Nanobody variants against a Romboutsia pyridoxamine 5'-phosphate oxidase protein

A leucine in a loop just past a methionine-rich helix marked the site on the target, a pyridoxamine 5'-phosphate oxidase protein from Romboutsia. All three CDRs of the starting binder, a 123-residue nanobody, touched it. Every structure and outcome here was computed, and none was measured.

Target sequence: MENIINNQKSLMISSLNENKLPEISYAPFVMIDKDIYLYLSKAASHYYNLTNDKNCSVMIIEDEKDSKTIFARKRVSFECEATKLENADEAIYNKFDEVHDPSMMMVLKTLDFDIFKLNIKSGRLVKGFGQAFDINIKNKEFELIQVKEINHKGK

Starting binder: EVQLVESGGGLVKPGGSLRLSCAASGFTVSKYITAWFRQAPGKEREFVSAINWDGRTQYADSVKGRFTISRDNAKNSLYLQMNSLRAEDTAVYYCARFGKLDKDIALFDDIYWGQGTLVTVSS

Predicted structure:
């Protein structure tokens, strides 16, 4: 799971727009202590979508060219609750500068950006063919439960 | 078509000043984020300064207090006033235009770069 997350710098976001219709977008992210942090601009609709409805889903997925098969492409998805941080810890900004191009981060800082924290409620991990796991949060840790196949009796 | 043409580079002694200009065509400067970047020999291109459509600016720590970004909407041009120049400011300076936001951070999908102007700070 960490390898999939560490190899990607952005994630796909599913959110509800003002008409209660699904909207897909993407954003740069960092992960700190099992929480996802997004850097969102007030000029972008997903900022308002997540402000108005905190429920969202995200996906972090390996590049298609790096996958042995599209049918078992390595990925993780999370069901999340978004919270806009009023006074984000400097450690979060430092992590963004570490993970992303500092020069491009300086360009973003000309905009009205806010940090959104995604609190992970559950998820699903695919590590390969036949290797799917449900992700539960238990005692502030990820609990992975393998998804079992239905077996035919006497086969 | 979008074009950015830098001018005003040259040779200057330490402590001197230069004013770089960037003439833009194919877009309205005041409607976009525009910026100055620089690249010294053997180094990666680095951020110098940016200005967005509402006039908010950012500066790299190494140039704060010495450099000033501005634009002239009537001339559709971006400027960089460089004062108290140092040897480490020697680089090719590029102006750039970034994209617009909509639903996400598509700001970086359409970056247009100028050809660059050389600034040499030397005794």
């Amino acid at each position: 799971m960490e390898n999939i997350i560490n190899n990607q710098k952005s994630l796909m976001i599913s959110s509800l727009n003002e008409n209660k219709l699904p909207e897909i977008s993407y954003a740069p992210f960092v992960m700190i202590d099992k929480d996802i942090y997004l850097y969102l601009s007030k000029a972008a609709s997903h900022y308002y979508n997540l402000t108005n409805d905190k429920n969202c889903s995200v996906m972090i997925i390996e590049d298609e060219k790096d996958s042995k098969t599209i049918f078992a492409r390595k990925r993780v998805s999370f069901e999340c609750e978004a919270t806009k941080l009023e006074n984000a810890d400097e450690a979060i900004y430092n992590k963004f500068d570490e993970v992303h191009d500092p020069s491009m981060m300086m360009v973003l800082k000309t905009l009205d950006f806010d940090i959104f924290k995604l609190n992970i409620k559950s998820g699903r991990l695919v590590k390969g063919f036949g290797q799917a796991f449900d992700i539960n949060i238990k005692n502030k840790e990820f609990e992975l439960i393998q998804v079992k196949e239905i077996n035919h009796k006497g086969k | 078509e979008v074009q950015l043409v830098e001018s005003g580079g040259g040779l200057v002694k330490p402590g001197g000043s230069l004013r770089l200009s960037c003439a833009a065509s194919g877009f309205t400067v005041s409607k976009y984020i525009t910026a100055w970047f620089r690249q010294a020999p053997g180094k990666e291109r680095e951020f110098v300064s940016a200005i967005n459509w509402d006039g908010r600016t950012q500066y790299a720590d190494s140039v704060k207090g010495r450099f000033t970004i501005s634009r002239d909407n009537a001339k559709n041009s971006l400027y960089l006033q460089m004062n108290s120049l140092r040897a480490e400011d020697t680089a090719v300076y590029y102006c750039a235009r970034f994209g617009k936001l909509d639903k996400d951070i598509a700001l970086f999908d359409d970056i247009y770069w100028g050809q660059g102007t050389l600034v040499t700070v030397s005794s």

Residues were numbered sequentially along each chain, without an antibody scheme. Each replacement was made in the best binder so far, called the parent.

The first design carried N52->L in CDR2, where the asparagine lay against target T110 and hydrogen-bonded to its backbone. What followed for predicted binding was a large impairment. No reliable pose emerged, plausibly because leucine could not supply that hydrogen bond. N52 was kept.

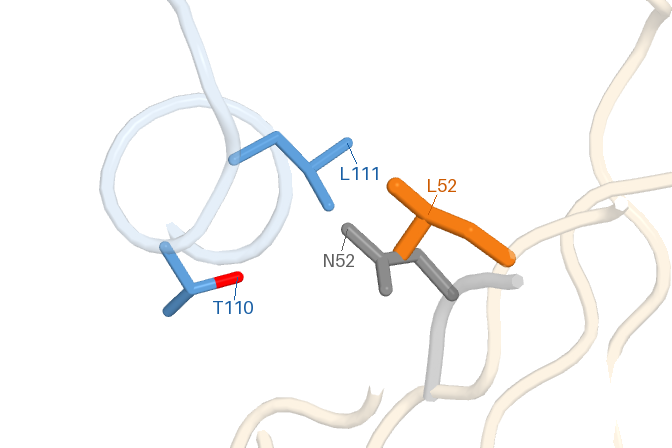
N52->L near target T110 and L111, with the old side chain gray, the new one orange and target residues blue. Throughout, dashed lines are the polar contacts of just the one model drawn; the description keeps to bonds found in a majority of the models.

I33->M changed a CDR1 residue that rested on target V107 and L111. Predicted affinity, with the parent as reference, decreased. The complex could not be placed with confidence, and the longer, more flexible methionine may have fitted this hydrophobic patch poorly. The parent stood.

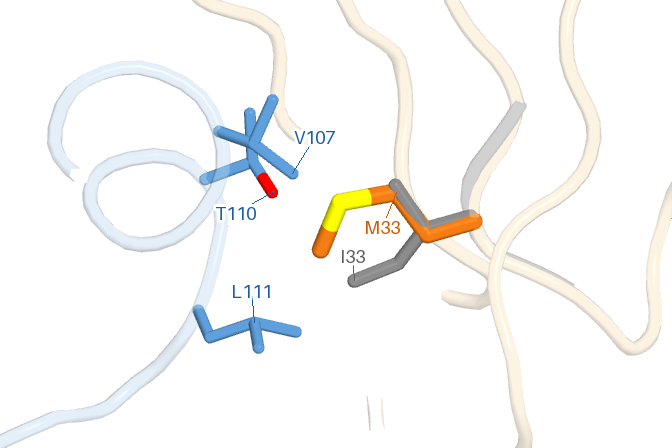
I33->M near target V107, T110 and L111.

In A50->F/D104->F, the CDR2 alanine had grazed target T110, and the CDR3 aspartate had grazed target S25, Y26, A44 and H46. Set against the parent, this variant was predicted to be a much weaker binder. It gave no dependable pose and was dropped. Either ring could have crowded the interface, but their effects were not separated.

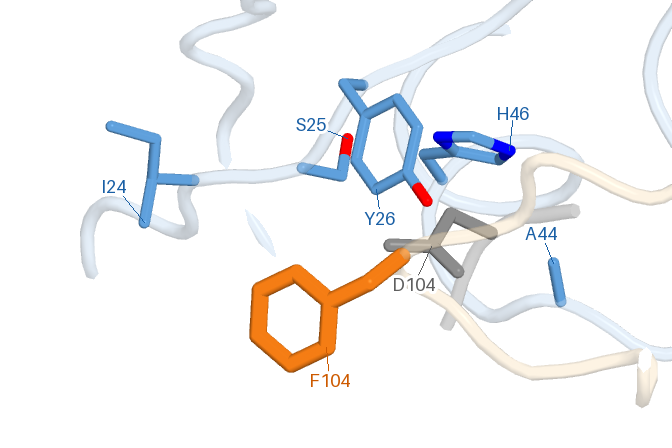
D104->F near target I24, S25, Y26, A44 and H46.

D104->R replaced the same lightly touching aspartate on its own. The variant's modelled affinity was higher than the parent's, and it was carried forward. The arginine made no consistent contact, so contacts did not explain the gain, although reversing the charge may have suited the nearby surface.

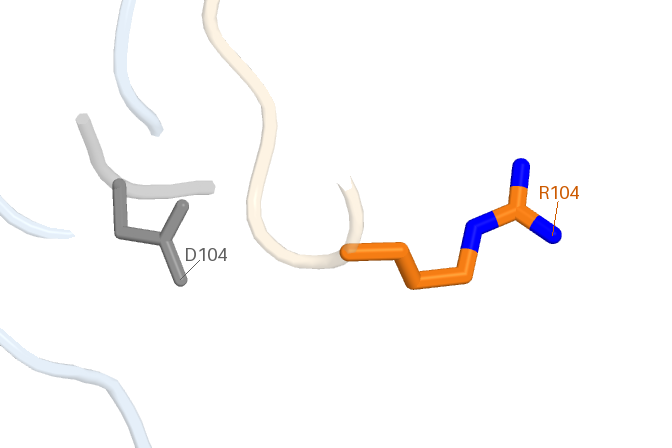
D104->R, with the old binder laid onto the new pose and no target residue close enough to draw.

F108->W enlarged a CDR3 ring that lay against target M104, V107 and L108. Once it was made, the predicted interaction was preserved at about the parent's level. Tryptophan packed only against target L108, suggesting that the extra bulk was tolerated but added nothing. The phenylalanine stayed.

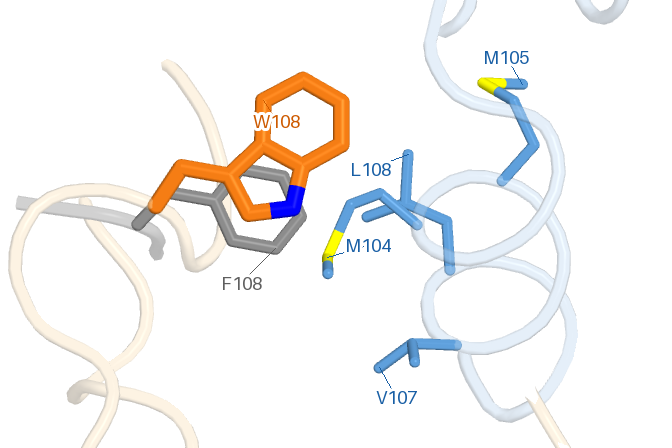
F108->W near target M104, M105, V107 and L108.

The binder was next changed by I33->V, shortening the side chain that met target V107 and L111. Predicted binding was enhanced, and this design became the parent. Valine still touched target L111, which binder F108 now also reached, while framework F37 lost target M104. The smaller branched residue may have let its neighbors settle around the target leucine.

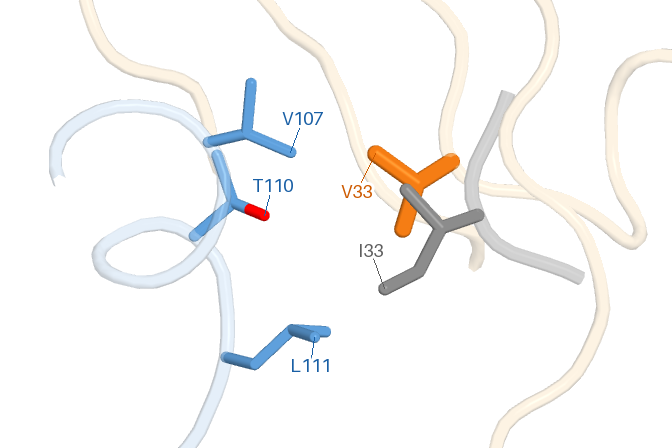
I33->V near target V107, T110 and L111.

V33->P replaced that valine at its contact with target L111. Computed affinity fell sharply relative to the parent, and no trustworthy pose was found. Proline is similar in size, so its restricted backbone and missing amide hydrogen were the likelier causes. V33 remained.

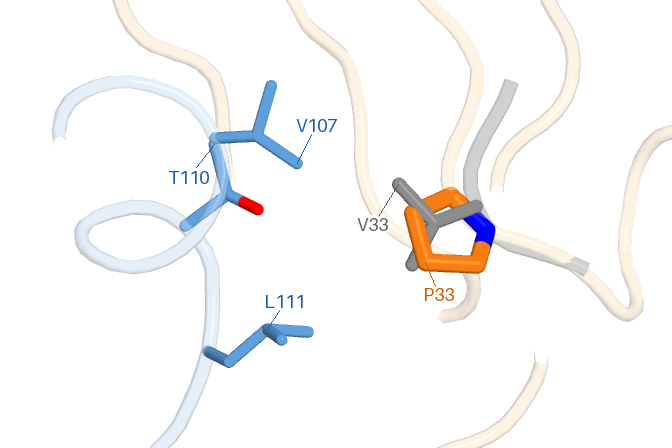
V33->P near target V107, T110 and L111.

K103->F altered a CDR3 residue whose backbone hydrogen-bonded to the backbone of target S45. The variant was modelled as a weaker binder than the parent and was set aside. Phenylalanine leaned on target A44, but the hydrogen bond disappeared and binder I105 lost target Y26. Accommodating the ring probably shifted the loop.

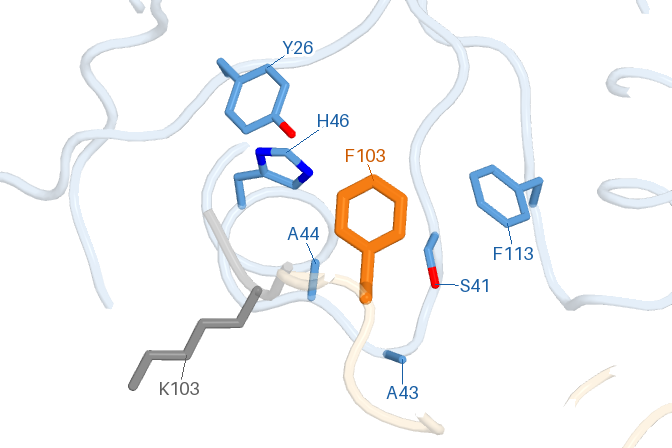
K103->F near target Y26, S41, A43, A44, H46 and F113, with the old binder laid onto the new pose.

A106->G removed a CDR3 methyl group that sat against target S41, A43 and A44. Predicted affinity was higher than the parent's, and the glycine was adopted. It only brushed target S41, A44 and F113, but its neighbors gained contacts: binder L101 met target A43, the backbone of binder I105 hydrogen-bonded to target H46, and binder L107 reached target F113. Glycine's small size or flexibility probably let the loop seat more closely.

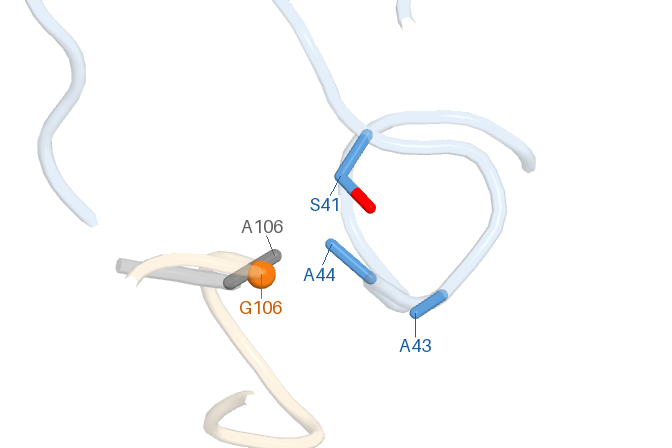
A106->G near target S41, A43 and A44.

N52->M returned to the asparagine that hydrogen-bonded to the target T110 backbone. With this replacement, the modelled interaction was severely undermined, and the parent was retained. The pose was again unreliable. Like leucine, methionine lacks a side-chain hydrogen-bond donor, which pointed to a need for a small polar group here.

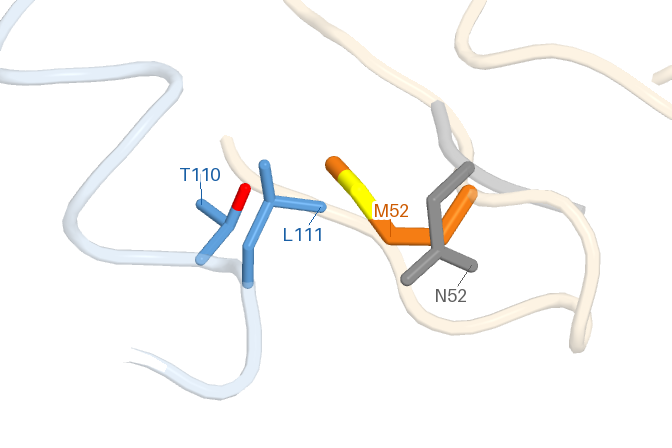
N52->M near target T110 and L111.

G106->K put a long, charged side chain where glycine had skimmed target S41, A44 and F113. The predicted consequence was a large loss of binding. Lysine found no steady partner. Binder F37 gained target M104, binder Q58 bonded to the target K109 backbone, and binder L101 traded target L111 for F113. Hydrogen bonds from binder R56 to target T110 and from binder K103 to target S45 were lost. The bulk seemed to displace the binder, and G106 was kept.

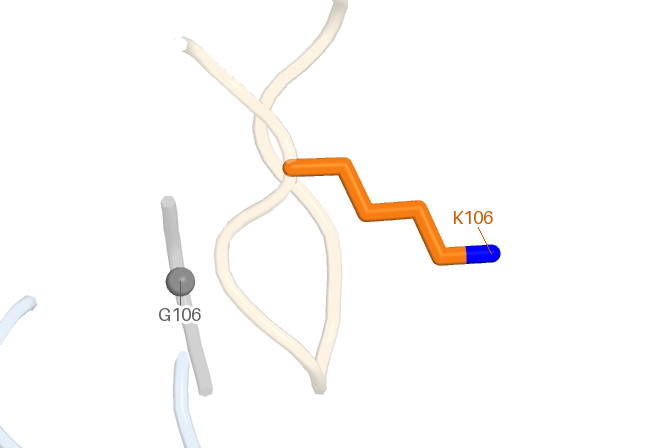
G106->K, with the old binder laid onto the new pose and no target residue close enough to draw.

L107->V shortened a CDR3 residue lying against target Y26 and F113. Expected affinity decreased from that of the parent, which stayed in place. Valine only grazed target Y26 and apparently lacked the reach to cover both rings. A contact gained between binder F108 and target M104 did not compensate.

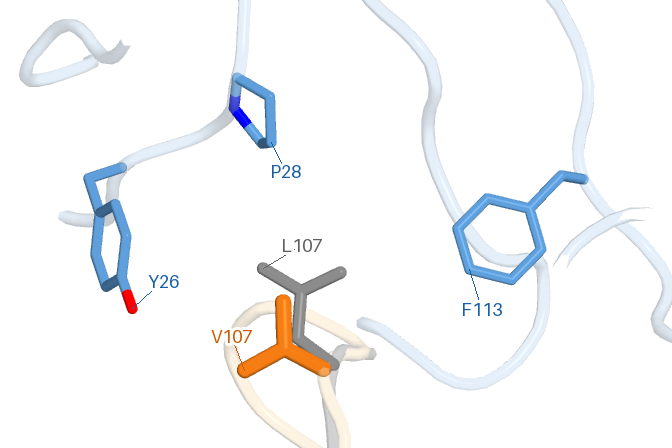
L107->V near target Y26, P28 and F113.

I111->V trimmed a CDR3 residue in marginal contact with target M104. Set against the parent, the variant was predicted to be a roughly equivalent binder. Valine had no consistent contact, as might be expected at the edge of the interface, and it was not carried forward.

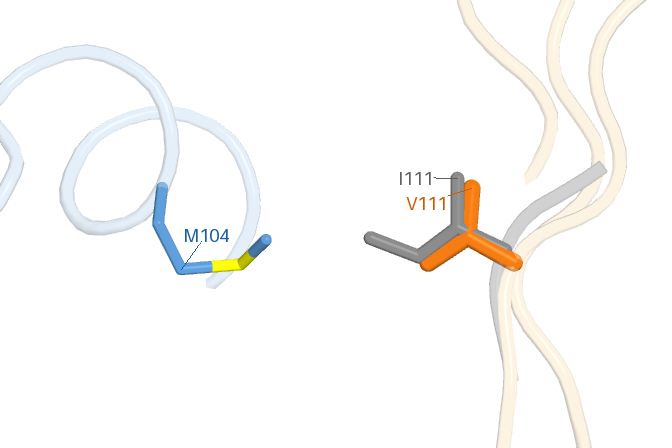
I111->V near target M104.

R56->P removed a CDR2 arginine that lay along target T110 and L111, hydrogen-bonded to both backbones and formed a salt bridge with target D112. Computed affinity was lower than the parent's. Proline merely brushed target T110, and the missing polar contacts were the likely cost. R56 was retained.

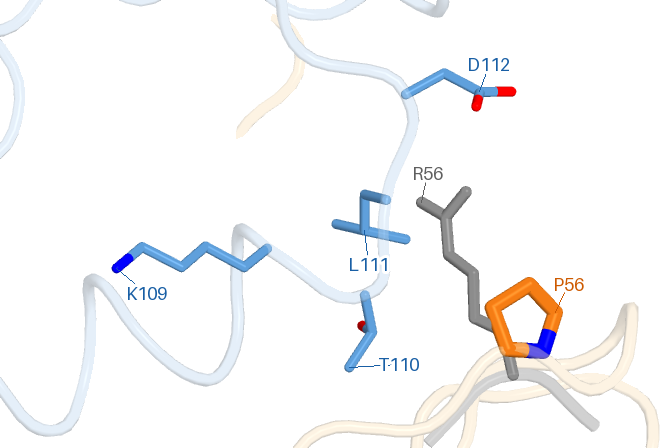
R56->P near target K109, T110, L111 and D112.

W53->P replaced the CDR2 ring resting on target L111. Once it was made, the predicted interaction held at about the parent's level. Proline had no steady contact, binder I105 no longer packed against target H46, and binder L107 lost target F113. The contacts did not explain why these losses were tolerated. The parent was unchanged.

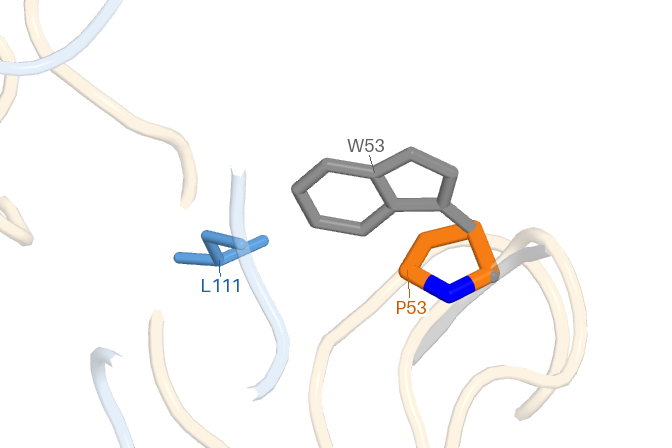
W53->P near target L111.

R56->Y/L101->G changed both the arginine that engaged target T110, L111 and D112 and a CDR3 leucine that touched target A43 and L111. Predicted binding was greatly impaired, and the design was dropped. No credible pose was obtained. Losing the salt bridge, the leucine's hydrophobic contact or both could have been responsible.

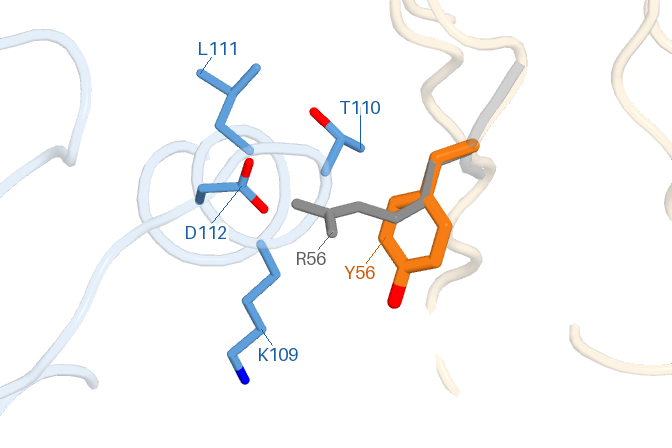
R56->Y near target K109, T110, L111 and D112, with the variant laid onto the earlier design's pose.

In T57->Y/I105->D, the CDR2 threonine had grazed target T110, while the CDR3 isoleucine lay against target S25, Y26 and H46 and hydrogen-bonded to that histidine through its own backbone. Predicted affinity increased over the parent's, and both replacements were kept. Y57 still only grazed target T110, and D105 rested on target Y26. Binder R104 gained a hydrogen bond to the target I24 backbone. A local adjustment of CDR3 may have helped, but neither replacement was tested alone.

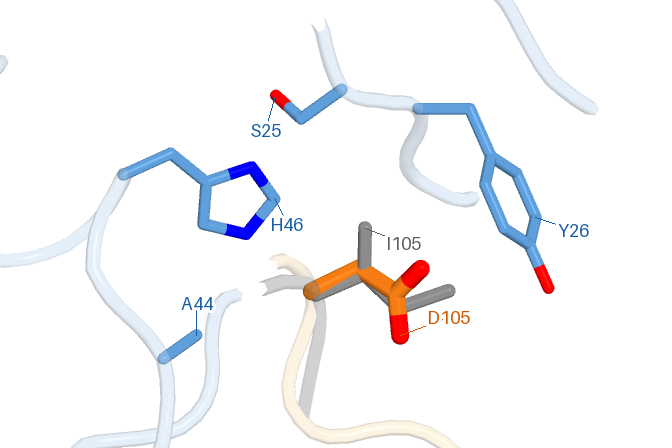
I105->D near target S25, Y26, A44 and H46.

The best design overall carried I33->V/T57->Y/D104->R/I105->D/A106->G. It was predicted to bind far better than the start, and its interface was modelled with confidence.

Final binder: EVQLVESGGGLVKPGGSLRLSCAASGFTVSKYVTAWFRQAPGKEREFVSAINWDGRYQYADSVKGRFTISRDNAKNSLYLQMNSLRAEDTAVYYCARFGKLDKRDGLFDDIYWGQGTLVTVSS

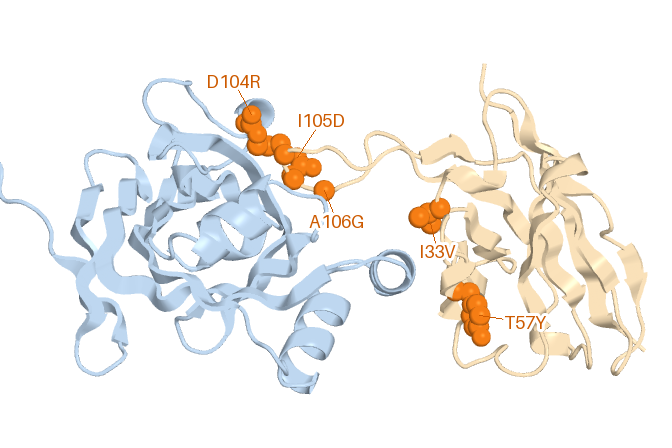
The whole final complex, with the target pale blue, the binder pale orange and side chains that differ from the start as orange spheres.

The predictions favored hydrophobic cover over the target helix around M104 and V107 and over the adjoining target L111. Binder F37, F47, F98 and F108 lay on the helix, while binder V33, W53, L101 and F108 surrounded the leucine. At binder position 33, compact valine ranked above isoleucine, and methionine and proline were disfavored. A larger ring at binder 108 offered no gain, and the ring at 53 appeared dispensable.

Along target T110 to D112, the predictions favored polar partners: binder N52 to bond to the backbone, and binder R56 to engage both the backbone and the acidic side chain. In CDR3 they favored glycine at 106, a leucine at 107 long enough to reach target Y26 and F113, and a K103 backbone held against target S45. They also favored arginine at binder 104, which in the final model, with Y57 and D105 present, formed a salt bridge with target E23 and hydrogen bonds with target I24 and S45. The binder changes they argued against were hydrophobic residues at 52, proline at 33 or 56, phenylalanine at 103, a long side chain at 106 and a shorter one at 107.